# A minibinder against a rotifer kinesin light chain

The target is a kinesin light chain from Rotaria, possibly a single domain of it. The site is a largely helical surface, mixing hydrophobic and polar side chains, which the minibinder meets chiefly with its first two helices.

Target sequence: MALVIFQKHRPLDHPDLGIAHNSIGSVYGSLGEHDLAMEHFNLSLKIYKKSLPPEHPHVAMTLENMGLAHEDNDDLEQALVFYKKAASIFRHCLPLTHPRVIEIESDVQRILSSLK

Starting binder: MKSLEKIVKALLRYFIRDARFYKSNNFGEDGPSTMLSFKKSALEAVAKKHKGSEKEPELEKILEILKKLTPEEFEYLIKKFKEK

The predicted pose of the binder on its target:
Amino acid sequence: MALVIFQKHRPLDHPDLGIAHNSIGSVYGSLGEHDLAMEHFNLSLKIYKKSLPPEHPHVAMTLENMGLAHEDNDDLEQALVFYKKAASIFRHCLPLTHPRVIEIESDVQRILSSLK
Amino acid sequence: MKSLEKIVKALLRYFIRDARFYKSNNFGEDGPSTMLSFKKSALEAVAKKHKGSEKEPELEKILEILKKLTPEEFEYLIKKFKEK
């Protein structure tokens, strides 16, 4: 539905299509459908690669959600990988004092503590 | 299968993270409302795809909960939600 609406009025590579797939992925993640969630998150990233710079905040947002999905699936090592990727992009795009940078760094530390 | 409560809590966790991002990235006061619209549409698409499956009754309940959520209520949840 959301994908069809955006395709109707916009080119395939438009970032809103990436946002739509990120949103579908988050729904599947919340349902415990990990493989379906990752499928849609990866589609979101593929669309962003065609329409956005590689270190764009939307890319970081989807990577953060992939970290959350792995954490929910008890894959803490993979969750850390994705949270670190998101953090790297946020640090590149935003001042180190920005609330989003502080929040994602806190997520990284929380997962590191859980792995010990 | 997760319980309905756990699924709704997980949904809120994902949705609020995205909404907080849009708010902090200066999407204006409409940023969280726009994100809620994307999330409602995504849930509708997932529910439609799973129509007739054993997941349908649960998805319809979650969709009804989310459809009743106003933009003002979502803004309040963004401000008050704690992930613990």

All structures and changes in binding described here are predicted, not measured. Each candidate carries substitutions in the binder and is compared with the baseline, the best design so far.

## The charged patch and the helical contacts

With serine in place of Arg17, in helix 1, the complex shows impaired predicted binding. Arginine forms salt bridges with target Glu64 and Asp107, despite the nearby positive charge of target Arg110. Serine hydrogen-bonds to target Glu64 and Asn65, apparently a poor exchange for a long cation that spans the acids.

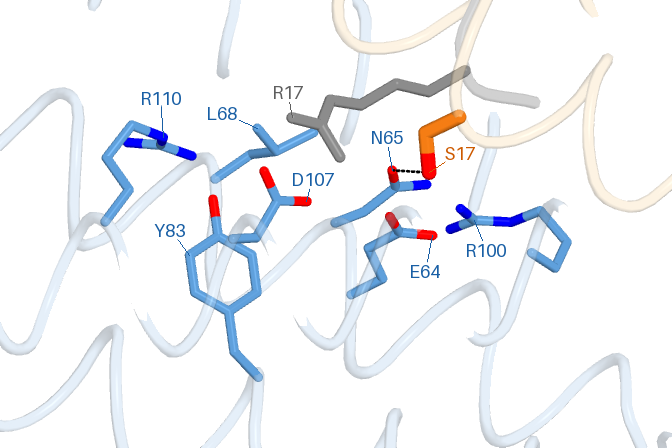
Serine in place of Arg17 near target Glu64, Asn65 and Asp107, with old side chains gray, new ones orange and target residues blue in all close-ups. These views use one predicted model apiece and draw its polar contacts as dashes; some don't hold up in repeat predictions, and the text doesn't count them.

According to the model, valine in place of Ala45, asparagine in place of Leu59 and leucine in place of Ile62 leave binding essentially unaffected. Position 45, in helix 2, trades target Met1 for glancing contact with target Phe6 and Ile24. In helix 3, both substitutions loosen contact with target Leu31. The baseline stays.

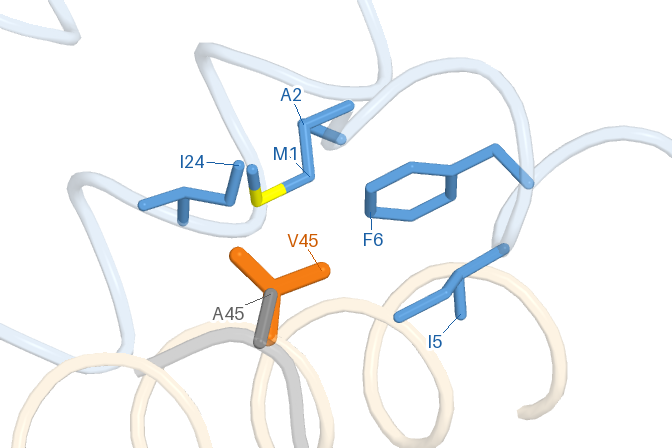
Valine in place of Ala45, with target Met1, Phe6 and Ile24.

Predicted affinity with alanine in place of Arg13, glutamate in place of Asp18 and phenylalanine in place of His50 stands far below the baseline's. No reliable complex emerges. The original residues provide, respectively, a salt bridge to target Asp72, hydrogen bonds to target Asn22 and Asn65, and a hydrogen bond to target Tyr28. Their individual importance cannot be separated here.

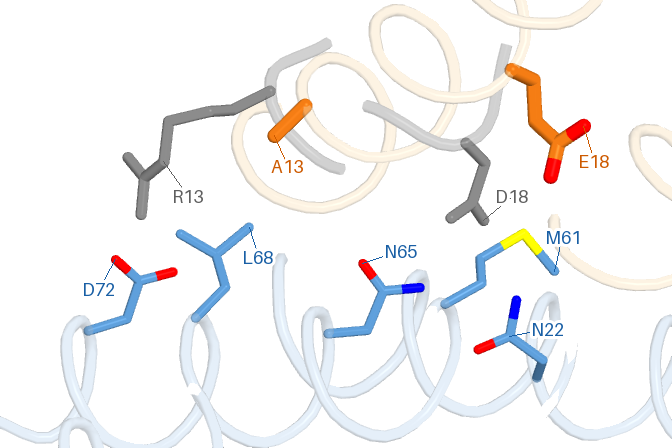
Glutamate in place of Asp18 and alanine in place of Arg13, overlaid on the baseline pose near target Asn22, Asn65 and Asp72.

## Position 50 and the flanks of the site

Leucine in place of His50, in helix 2, brings a predicted gain in binding. Histidine packs against target Tyr28 and hydrogen-bonds to it, whereas leucine only brushes target Tyr28 and Leu31. Binder Lys55, however, now rests against target Leu31 and hydrogen-bonds to its backbone, and binder Phe38 reaches target Ala20. The benefit may therefore come from how the neighbours settle. This candidate becomes the baseline.

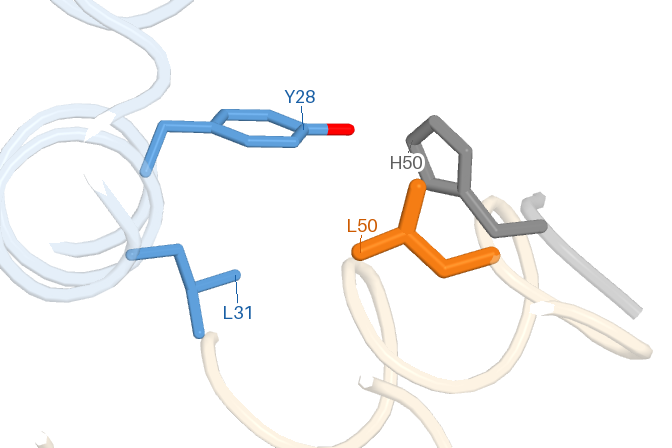
Leucine in place of His50, beside target Tyr28 and Leu31.

The binder next takes isoleucine in place of Leu11, lysine in place of Arg13 and glycine in place of Asn26. Predicted binding weakens. In helix 1, position 11 loses target Val27, though its backbone gains a hydrogen bond to target Ser30. Lysine keeps the salt bridge to target Asp72 but drops that to Glu71. Either loss could contribute, as could glycine's flexibility in the loop, where position 26 makes no lasting target contact.

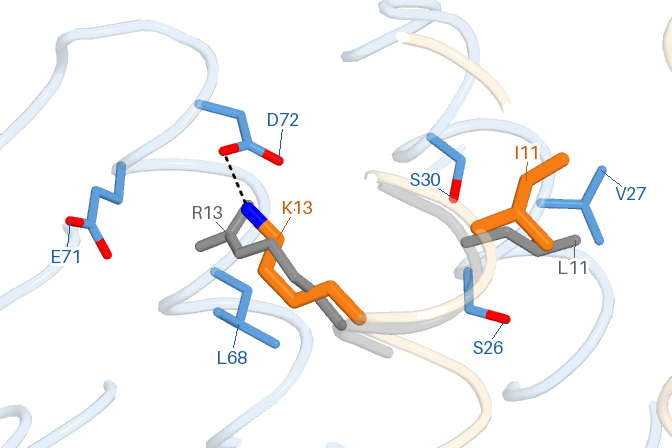
Lysine in place of Arg13 and isoleucine in place of Leu11, with target Val27, Ser30, Glu71 and Asp72.

Tyrosine in place of Arg13, histidine in place of Phe27 and isoleucine in place of Ala45 give a large predicted regression. Tyrosine lies against target Leu68 but cannot replace the salt bridges to target Glu71 and Asp72. Histidine gives up the loop's light contact with target Ile19 and His58. Isoleucine's added packing on target Leu3 and Ile24 evidently fails to compensate.

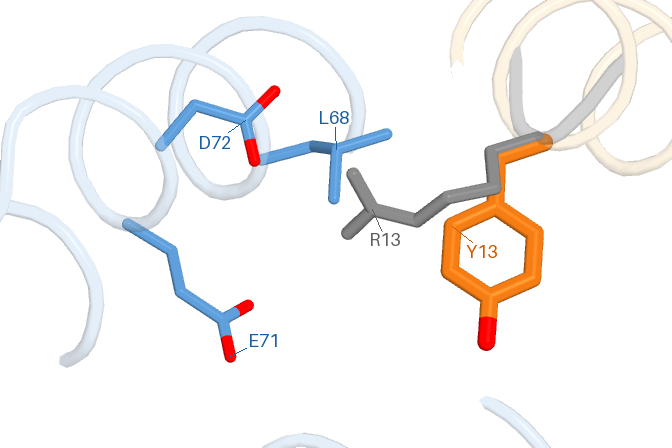
Tyrosine in place of Arg13, near target Leu68, Glu71 and Asp72.

## The central face of helix 1

With asparagine in place of Asp18, leucine in place of Phe21 and tyrosine in place of Leu50, predicted binding is severely impaired. The model finds no dependable arrangement. In the baseline, Asp18 hydrogen-bonds to target Asn22, Phe21 covers target Pro57, Met61 and Phe90, and Leu50 grazes target Tyr28. Lost charge, lost aromatic surface and added bulk are all possible causes.

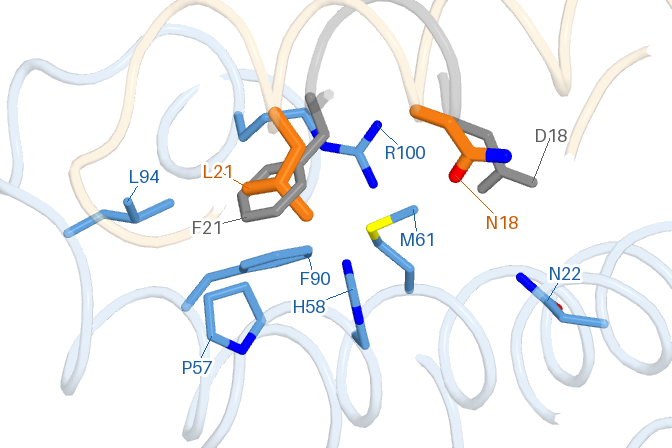
Leucine in place of Phe21 and asparagine in place of Asp18, with target Asn22, Pro57, Met61 and Phe90.

In the model, tyrosine in place of Phe21 leaves binding about the same. The ring keeps target Pro57 and Met61, loses target Phe90 and Arg100, and gains packing and a hydrogen bond with target His58. The exchange appears even, and phenylalanine stays.

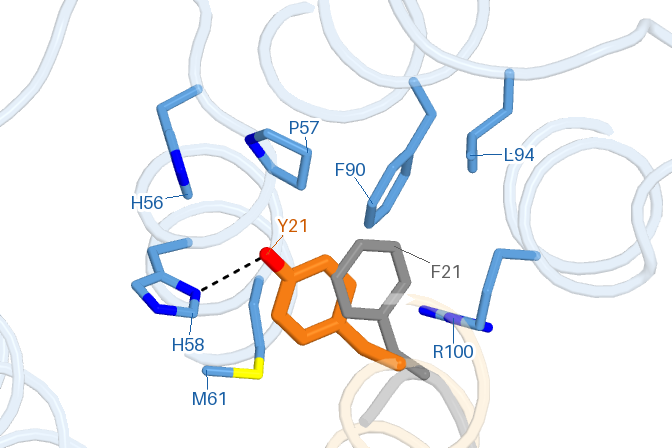
Tyrosine in place of Phe21, among target Pro57, His58, Met61 and Phe90.

Expected affinity with arginine in place of Tyr14, lysine in place of Arg17 and asparagine in place of Asp18 falls far below the baseline's. No pose is trustworthy enough to show new contacts. Tyr14 normally lies across target Ser26, Gly29, Asn65 and Leu68 and hydrogen-bonds to the backbone of target Ala69. Flexible arginine may fit that surface poorly, but the contacts of positions 17 and 18 are also at stake.

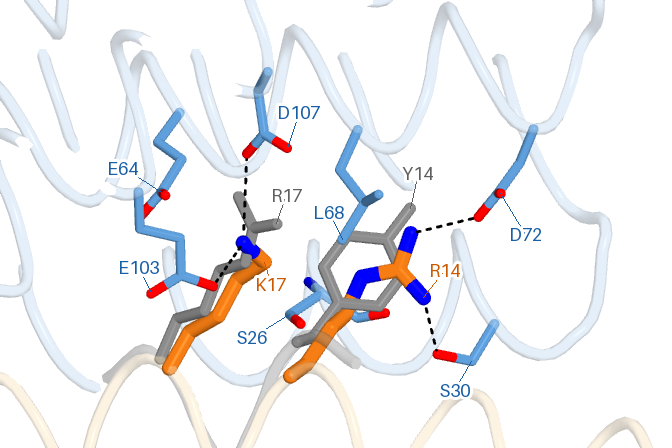
Arginine in place of Tyr14 and lysine in place of Arg17, near target Ser26, Glu64, Leu68 and Asp107.

Lysine in place of Arg13, aspartate in place of Arg17 and histidine in place of Phe38 bring a large predicted loss. The binding mode becomes uncertain. Aspartate would face the like charges of target Glu64 and Asp107, while histidine would make the helix 2 contact with target Phe6, Ile19 and Ala20 more polar. Both are plausible penalties, neither isolated.

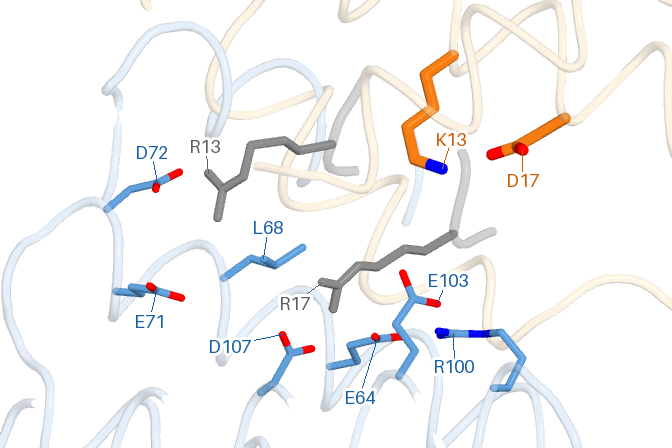
Aspartate in place of Arg17 and lysine in place of Arg13, overlaid on the baseline pose near target Glu64, Asp72 and Asp107.

The same positions receive histidine in place of Arg13, tyrosine in place of Arg17 and valine in place of Phe38. A steep drop in predicted binding follows, again without a credible pose. Both arginines' salt bridges are presumably forfeited, and valine offers target Ile19 less surface than phenylalanine does.

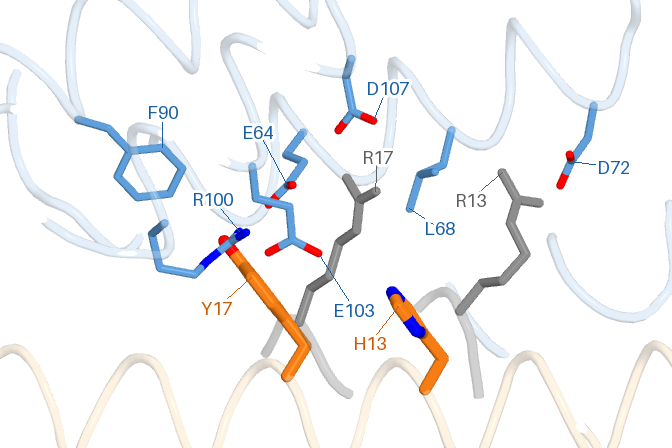
Tyrosine in place of Arg17 and histidine in place of Arg13, overlaid on the baseline pose near target Glu64, Asp72 and Asp107.

## Helix 2, the loop and the charged patch

Tryptophan in place of Lys39, in helix 2, makes no clear difference to predicted binding. Lysine's hydrogen bond to target Ser23 gives way to a faint contact, suggesting that the bond contributes little. Lysine is retained.

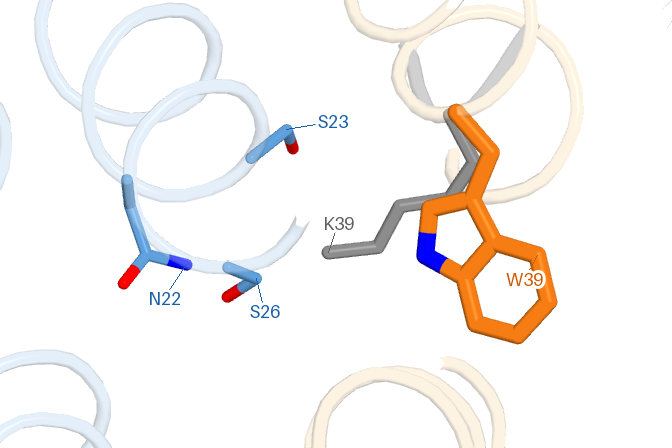
Tryptophan in place of Lys39, beside target Ser23.

With tyrosine in place of Phe27, the complex shows roughly unchanged predicted binding. Phenylalanine skims target Ile19 and His58 from the loop; tyrosine sits more firmly against target Pro57 and His58. The closer contact brings no evident benefit and is not adopted.

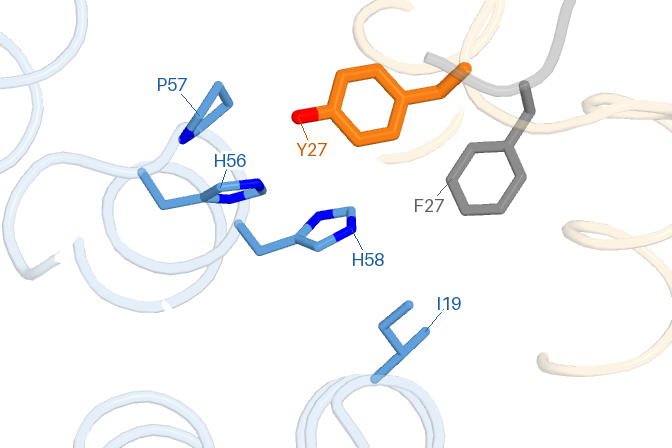
Tyrosine in place of Phe27, with target Ile19, Pro57 and His58.

According to the model, lysine in place of Arg17 decreases binding. Lysine preserves the salt bridges to target Glu64 and Asp107 and the packing against target Leu68, so the contacts do not explain the loss. Arginine's broader guanidinium group may engage the acids better.

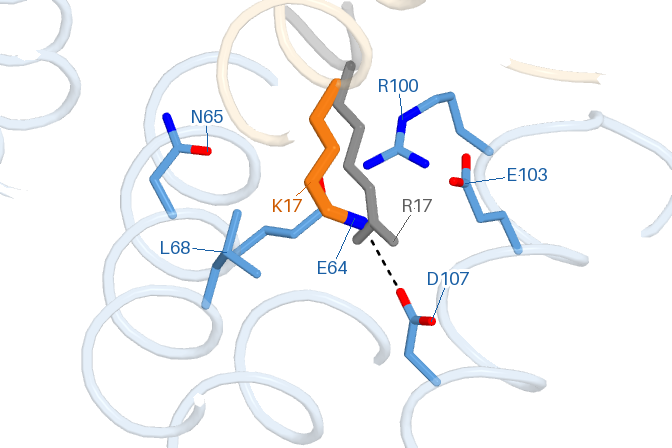
Lysine in place of Arg17, among target Glu64, Leu68 and Asp107.

## The end of helix 1 and the adjoining loop

Predicted affinity with phenylalanine in place of Tyr22, methionine in place of Asn25 and phenylalanine in place of Met35 stands above the baseline's. Position 22 keeps target Met61 and exchanges target His58 for Ile19. Methionine packs against target Pro57, where asparagine only grazed target Leu94 and His98. Position 35, in helix 2, has no stable target contact either way. Better hydrophobic matching is a reasonable inference, though no single substitution can be credited. All three enter the baseline.

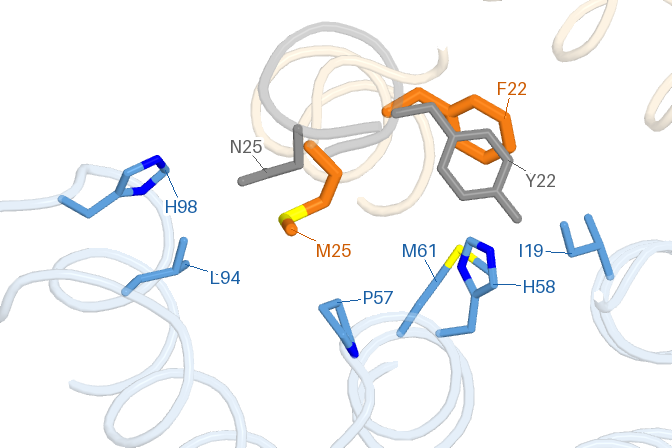
Phenylalanine in place of Tyr22 and methionine in place of Asn25, with target Ile19, Pro57, His58 and Met61.

On this baseline, tyrosine in place of Phe27 yields no appreciable predicted change. Packing against target Ile19 and His58 loosens, and binder Phe22 loses target Met61, apparently at little cost. Phenylalanine stays.

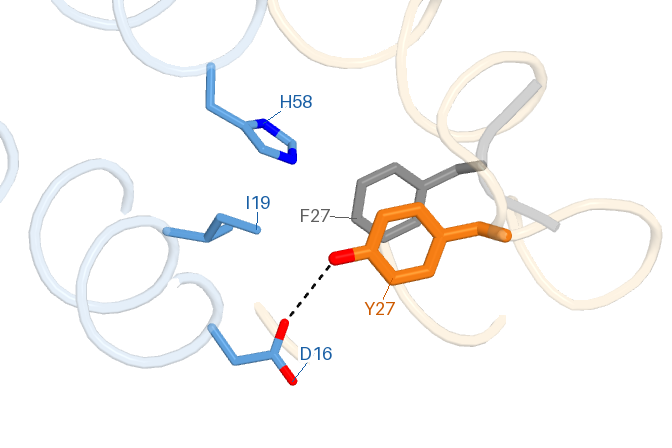
Tyrosine in place of Phe27, near target Asp16, Ile19 and His58.

## What the target asks of a binder

The best design carries Phe22, Met25, Phe35 and Leu50. It has a confidently modelled interface and is predicted to bind far better than the starting binder.

Final binder: MKSLEKIVKALLRYFIRDARFFKSMNFGEDGPSTFLSFKKSALEAVAKKLKGSEKEPELEKILEILKKLTPEEFEYLIKKFKEK

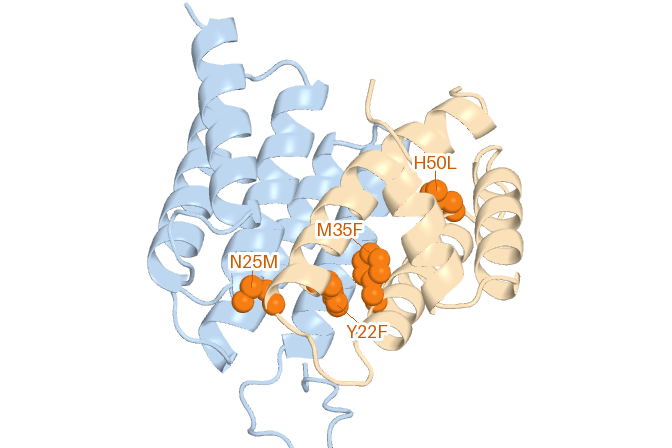
The final complex, with the target pale blue, the binder pale orange and side chains that differ from the start as orange spheres.

The predictions favor arginine at binder position 17, facing target Glu64 and Leu68. Serine and lysine each do worse, although the final model no longer shows this arginine's salt bridges. They also favor keeping Arg13 against target Asp72, Tyr14 across target Gly29 and Leu68, Asp18 bonded to target Asn22 and Asn65, and Phe38 on target Ile19. The evidence for these four comes only from combined substitutions.

Around target Ile19, Pro57 and Met61, the favored side chains are largely nonpolar: phenylalanine or tyrosine at binder positions 21 and 27, with Phe22 and Met25. Leucine is preferred to histidine at position 50, near target Tyr28 and Leu31, while position 39 tolerates either lysine or tryptophan. The changes to avoid, on these predictions, are replacing Arg17 and disturbing several of helix 1's charged and aromatic contacts at once.